Designing a minibinder along an exposed strand

An arginine stands at one end of this target site, offering a positive charge just beyond an exposed, largely hydrophobic strand. The target is a precorrin-2 dehydrogenase/sirohydrochlorin ferrochelatase family protein from Sulfurihydrogenibium azorense, and the binder is an 89-residue minibinder. All structures and binding outcomes here are computed rather than measured.

Target sequence: MNPFPIILNIRDKKFLVIGGGKVATEKIKRLLIFTKNITILSPDLTSELKEIVDKEHLTYISQKYAPELISDYDIIIVAVNDIELQKKIYQYAKKITSYVTL

Starting design: DEYDLLFAILYEDEDEDGNPYWNSWMEYYEGADPYADPILLLNERLDIDPDTDPVATYDPDTNTLSVYPEGSDTPAYTYDLDELYRRAQ

Folding the sequences together gives this model.
């Protein structure tokens, strides 16, 4: 084994998932193993993700990405298809010292 | 290049009665491919006071992950990753 370790303590961490499509749905299903402190930022959601939001009582913000929307979160998960949007979100989140991942 | 990925996650879960407890989850990705199926190395409830925040550290010299109770320099758990990997095969 030659591991690169990623070590996370995620109690009380506020997660923001940017995106509401298939990728976002898959990431949220996995994230729900560990936490329900999840907010979703997207203009629209897949029908499957809407059902998950209702069932698990997740917070949904029906808006397009804007930089001011991410400052209150500890961990940012970028789940959009648009590569240029991904880069913009990543660059801004680094400036405000939020943890950002894809 | 030649690294694998280890995700080590400490998270709070609840028992059947709604009492919180710490859990340790470790998964391993060969070849650092996040789209590959991971190998689950550990999914273990920790006997650590849920009102405290444990810390996990990795030691590359011994290939071990240790979990420390809050403010302790003595680990409550030390995991040999080579052993966990072998058991998961």
């Amino acid at each position: 084994m030659n591991p690169f370790p990623i070590i996370l303590n995620i109690r009380d961490k506020k997660f923001l998932v940017i995106g509401g499509g298939k990728v976002a749905t898959e990431k949220i299903k996995r994230l729900l193993i560990f936490t329900k402190n999840i907010t979703i930022l997207s203009p629209d959601l897949t029908s499957e993700l809407k059902e998950i939001v209702d069932k698990e009582h997740l917070t949904y913000i029906s808006q397009k990405y804007a930089p001011e929307l991410i400052s209150d979160y500890d961990i940012i998960i970028v789940a959009v298809n648009d590569i240029e949007l991904q880069k913009k979100i990543y660059q801004y989140a680094k400036k405000i010292t939020s943890y950002v991942t894809l | 290049d030649e690294y694998d990925l280890l995700f080590a996650i400490l998270y709070e879960d609840e028992d059947e009665d709604g009492n919180p407890y710490w859990n340790s989850w470790m998964e391993y990705y060969e070849g650092a491919d996040p789209y590959a199926d991971p190998i689950l190395l550990l999914n273990e409830r920790l006997d650590i006071d849920p009102d405290t925040d444990p810390v996990a550290t990795y030691d590359p010299d011994t290939n071990t992950l240790s979990v420390y109770p809050e403010g302790s320099d003595t680990p409550a758990y030390t995991y040999d990753l080579d052993e966990l990997y072998r058991r998961a095969q």

The binder's first strand pairs with the target through backbone hydrogen bonds from binder residues Asp4, Leu6, Ala8 and Leu10. The target's arginine, Arg11, forms salt bridges with binder Glu12 and Asp53. Nearby, the helical target residues Ile33 and Phe34 meet binder Trp25, while target Arg30 pairs with binder Glu27.

The first design, L5M with F7M, is predicted to be strongly affinity-lowering. In the starting design, binder Leu5 rests on target Phe4 and binder Phe7 on target Ile6. Flexible methionines may fit these surfaces less well, but the variant has no reliable placement to confirm this. The starting design is kept.

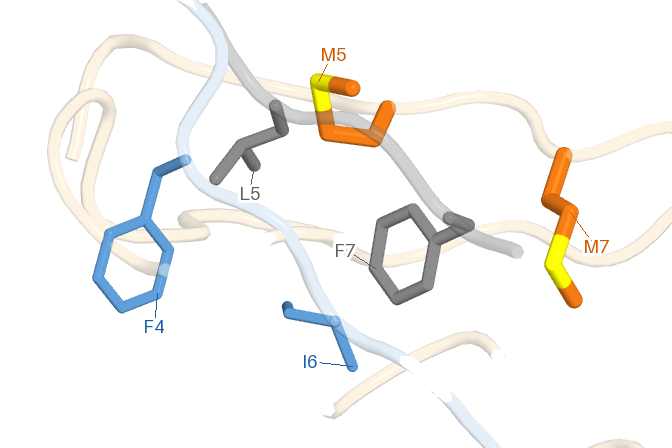
L5M and F7M are overlaid on the earlier pose near target Phe4 and Ile6, with old side chains gray, new ones orange and target residues blue. The close-ups each come from a single predicted structure, whose polar contacts are dashed; the text follows the consensus of the predictions, so the two can differ.

What L5F with L6M does to predicted binding is essentially nothing. Binder Phe5 still lies against target Phe4, and binder Met6 keeps the strand's hydrogen bonds while reaching target Pro3 as well as Pro5. These hydrophobic replacements appear tolerated, but neither is carried forward.

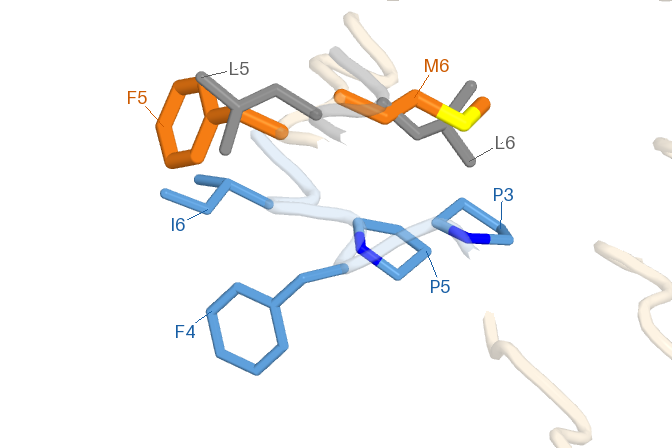
L5F and L6M are shown with target Pro3, Phe4, Pro5 and Ile6.

With L5E and T52Y, predicted binding improves. Binder Glu5 only grazes target Phe4, where leucine packed, and binder Tyr52 loses threonine's backbone hydrogen bond to target Arg11. Elsewhere, binder Asp4 and Leu6 settle against target Pro3 and binder Phe7 reaches target Leu8, though hydrogen bonds to target Asn2 are lost. This mixed exchange does not clearly explain the gain. The variant becomes the best design so far.

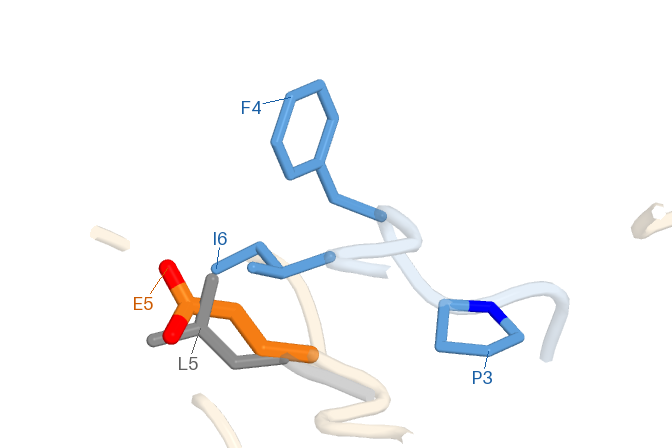
L5E is shown beside target Pro3, Phe4 and Ile6.

F7L with N63D seems to diminish modelled affinity sharply. Beforehand, binder Phe7 covers target Ile6 and Leu8, and binder Asn63 touches target Asn2. The variant finds no dependable position on the target, so the loss cannot be traced to either substitution, and the pair is dropped.

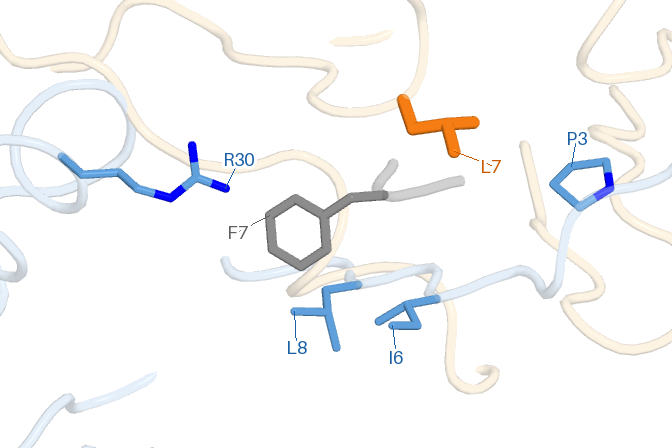
F7L is overlaid on the earlier pose among target Pro3, Ile6, Leu8 and Arg30.

For N63D with D82A, predicted affinity is similar to that of the best design so far. Binder Asp63 trades contact with target Asn2 for packing and a hydrogen bond at the backbone of target Met1, which binder Ala82 also touches. Binder Pro60 loses its hydrogen bond to target Asn2. New contacts need not bring a net gain, and this pair is not kept.

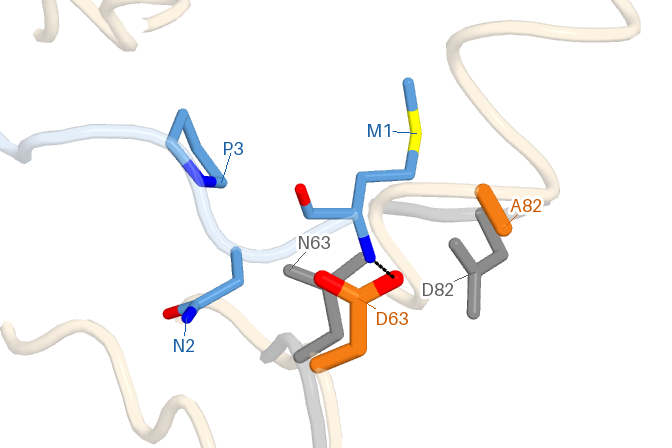
N63D and D82A are shown near target Met1, Asn2 and Pro3.

P50I with N63D probably impairs binding, and the predicted loss is large. Before the change, the backbone of binder Pro50 bonds to target Arg11, while binder Asn63 lies at the opposite end of the site. No trustworthy complex emerges to explain the result, and the design is set aside.

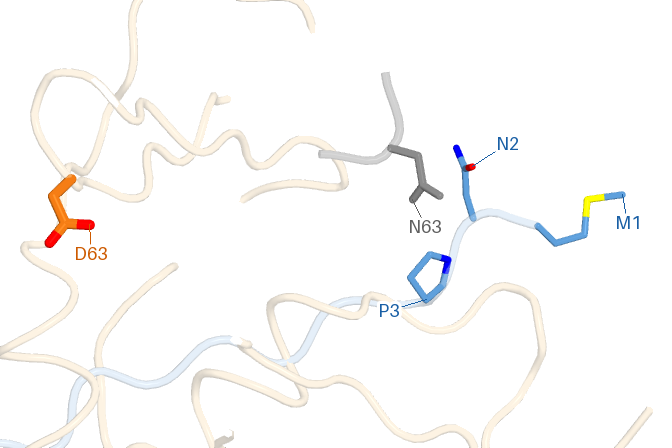
N63D is overlaid on the earlier pose near target Met1, Asn2 and Pro3.

Y3M with E5N is computed to be strongly affinity-lowering. Binder Met3 contacts target Phe4 as tyrosine did, and binder Asn5, like glutamate, only brushes the target. An aromatic ring and a negative charge are gone, but the small contact changes do not account for so large a loss. Neither substitution is kept.

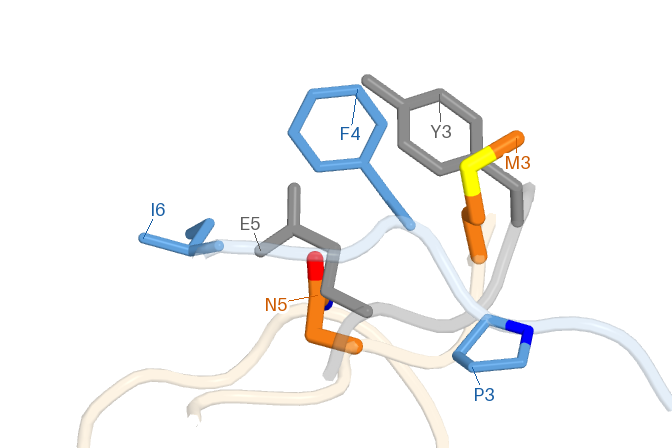
Y3M and E5N are shown with target Pro3, Phe4 and Ile6.

The predicted effect of Y3L with Y52F is to reduce binding greatly. Binder Tyr3 had leaned on target Phe4, with binder Tyr52 just reaching target Arg11. The variant cannot be placed reliably and is discarded. Both designs that remove Tyr3 fare badly, which suggests a role for it, although each carries another substitution.

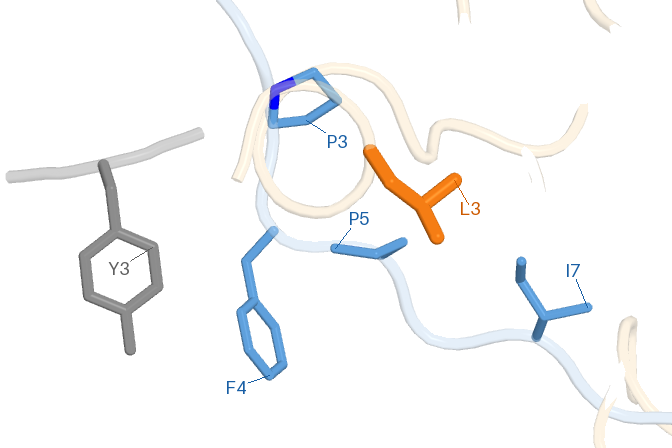
Y3L is overlaid on the earlier pose by target Pro3, Phe4, Pro5 and Ile7.

With W22Q and N63L, predicted binding worsens. Trp22, on the binder's second strand, spreads against target Asn9 and Arg11, whereas glutamine scarcely reaches the arginine. Binder Leu63 leaves target Asn2 and only skims Met1. A broad ring plausibly supports the long arginine side chain better, but either substitution could be responsible, and both are dropped.

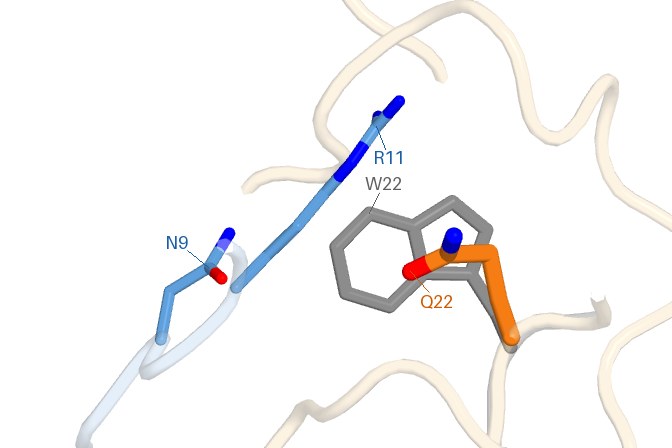
W22Q is shown beside target Asn9 and Arg11.

L10F with Y28D seems to diminish computed affinity severely. Binder Leu10 belongs to the paired strand and sits against target Asn9, while binder Tyr28 covers target Pro3 and bonds to the backbone of target Met1. Crowding the strand or replacing an aromatic surface with a charge could each be costly, but there is no credible complex to inspect. The best design so far stands.

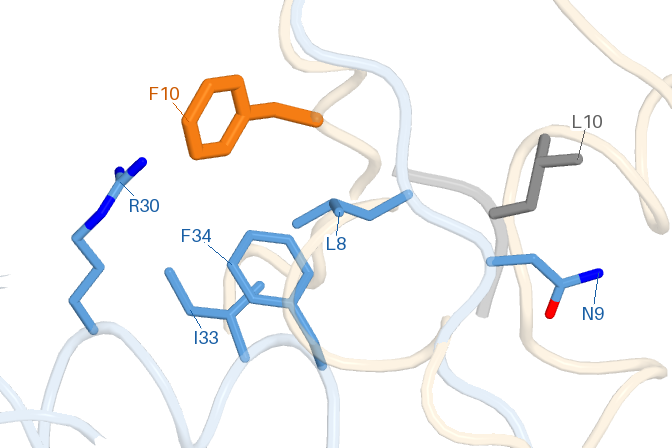
L10F is overlaid on the earlier pose among target Leu8, Asn9, Arg30, Ile33 and Phe34.

For A8L with N63D, predicted affinity is higher than that of the best design so far. Binder Leu8 keeps alanine's backbone hydrogen bonds to target Ile6 and Leu8 and presents a larger side chain to target Ile7, which now touches binder Ala56 instead of Leu65. Binder Asp63 bonds to the backbone of target Met1 and Asn2, and binder Asp53 replaces Pro54 in bonding to target Asn9. Fuller burial of the isoleucine and anchoring of the chain end may both help. Both substitutions are carried forward.

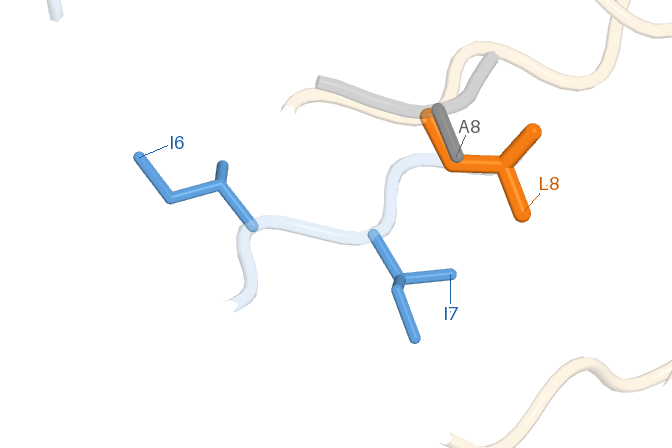
A8L is shown with target Ile6 and Ile7.

L8A with Y52G probably impairs binding, according to the prediction. The backbones of binder Gly52 and Asp51 gain hydrogen bonds to target Arg11, and binder Ala8 preserves the strand pairing. However, binder Ala56 leaves target Ile7 and binder Asp53 loses target Asn9. This reversal fits a benefit from leucine, although glycine may also loosen its loop. Binder Leu8 and Tyr52 stay.

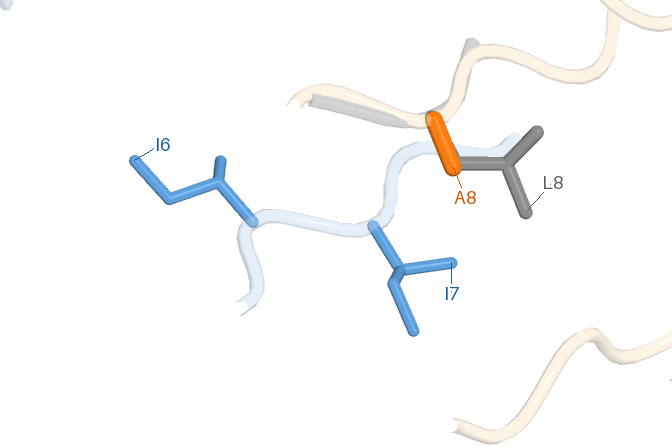
L8A is shown with target Ile6 and Ile7.

F7L with P50I is predicted to be affinity-enhancing. Binder Leu7 meets target Ile6 as phenylalanine did, and binder Ile50 retains the backbone hydrogen bond to target Arg11. Binder Tyr58 gains packing against target Asn2, which explains little. Each substitution fared badly earlier alongside N63D, yet Asp63 is present here too. Their effects therefore appear to depend on context, perhaps on each other or on binder Leu8. This becomes the best design so far.

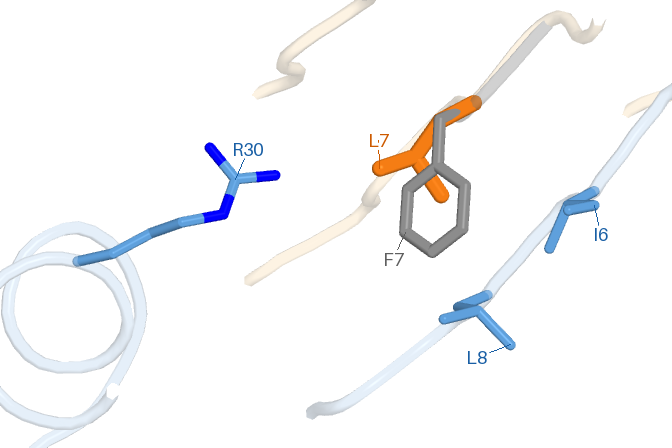
F7L is shown among target Ile6, Leu8 and Arg30.

What L8A with I9F does to predicted binding is reduce it drastically. Alanine offers target Ile7 less surface, and phenylalanine may be too bulky where binder Ile9 fits against target Ile10 and Phe34. Both ideas remain inferences because the bound arrangement is uncertain. The pair is not kept.

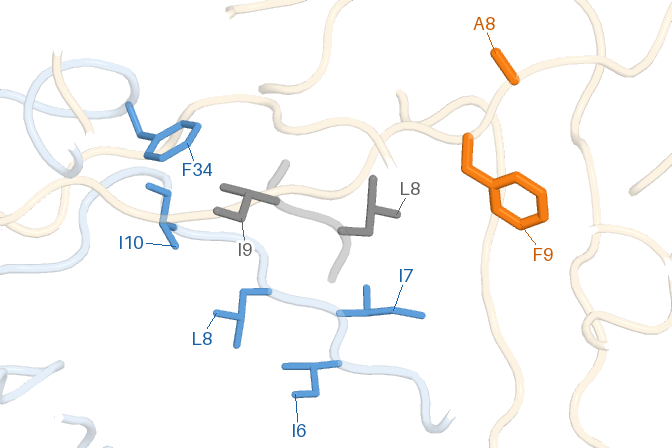
L8A and I9F are overlaid on the earlier pose with target Ile6, Ile7, Leu8, Ile10 and Phe34.

With L8Y and D53L, expected binding worsens greatly. Tyrosine may overfill the space beside target Ile7, and leucine cannot reproduce binder Asp53's hydrogen bond to target Asn9 or its salt bridge with Arg11. No convincing complex is found, and the design is dropped.

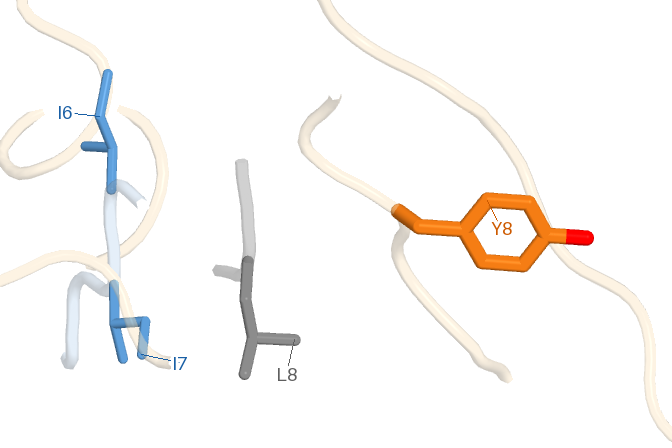
L8Y is overlaid on the earlier pose beside target Ile6 and Ile7.

L10I with E27R seems to diminish predicted affinity steeply. Binder Ile10 keeps leucine's backbone bonds and its contact with target Asn9, but binder Arg27 loses the salt bridge to target Arg30 and finds no lasting partner. Binder Trp25 also leaves target Ile33, and binder Asp53 loses its bond to target Asn9. Repulsion between the arginines is a plausible cause, though isoleucine's branching may contribute. Neither substitution is kept.

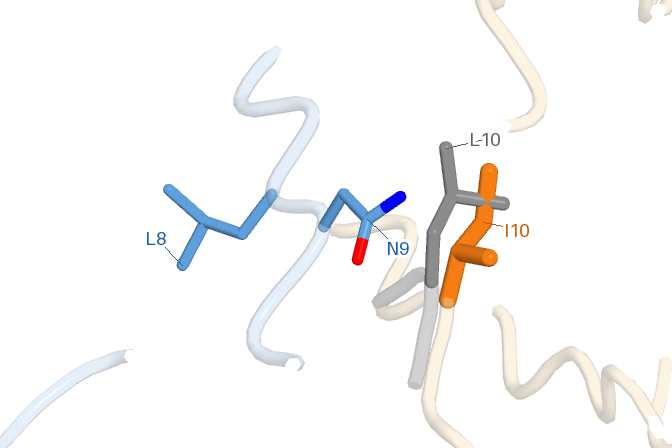
L10I is shown with target Leu8 and Asn9.

The best design overall carries L5E, F7L, A8L, P50I, T52Y and N63D. Its interface is confidently modelled, and it is predicted to bind far better than the starting design.

Final design: DEYDELLLILYEDEDEDGNPYWNSWMEYYEGADPYADPILLLNERLDIDIDYDPVATYDPDTDTLSVYPEGSDTPAYTYDLDELYRRAQ

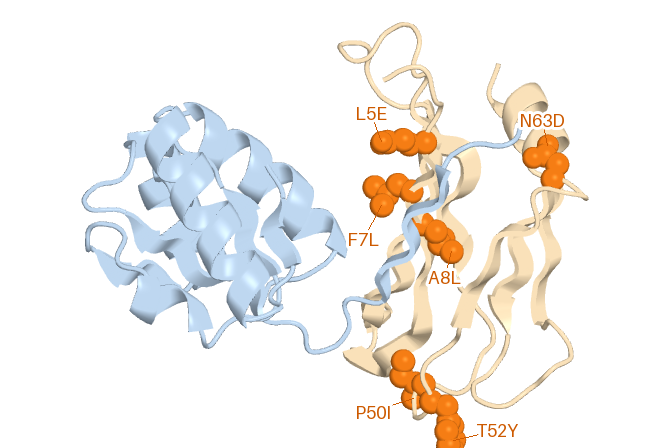
The final complex shows the target in pale blue and the binder in pale orange, with side chains that differ from the start as orange spheres.

The predictions favor a binder that pairs with the target's exposed strand through the backbone of binder positions 4, 6, 8 and 10 and covers it with medium-sized hydrophobic side chains. Leucines at 7 and 8 suit target Ile6 and Ile7, at least in combination, while binder Ile9, Tyr11 and Trp25 gather around target Phe34. At the target's amino terminus, the favored design places Tyr28, Tyr58 and a hydrogen-bonding Asp63. It also keeps binder Tyr3, Glu5, Ile50 and Tyr52, whose side-chain roles are less clear.

Around the target's arginines, the predictions favor acidic partners: binder Glu12 and Asp53 for Arg11, with the ring of binder Trp22 alongside, and binder Glu27 for Arg30. They argue against aromatic bulk at binder positions 8 to 10, a positive charge at 27, a hydrophobic residue at 53, and removing the rings at 3, 22 and 28. Each caution rests on paired substitutions, so it applies most firmly to the combinations tried.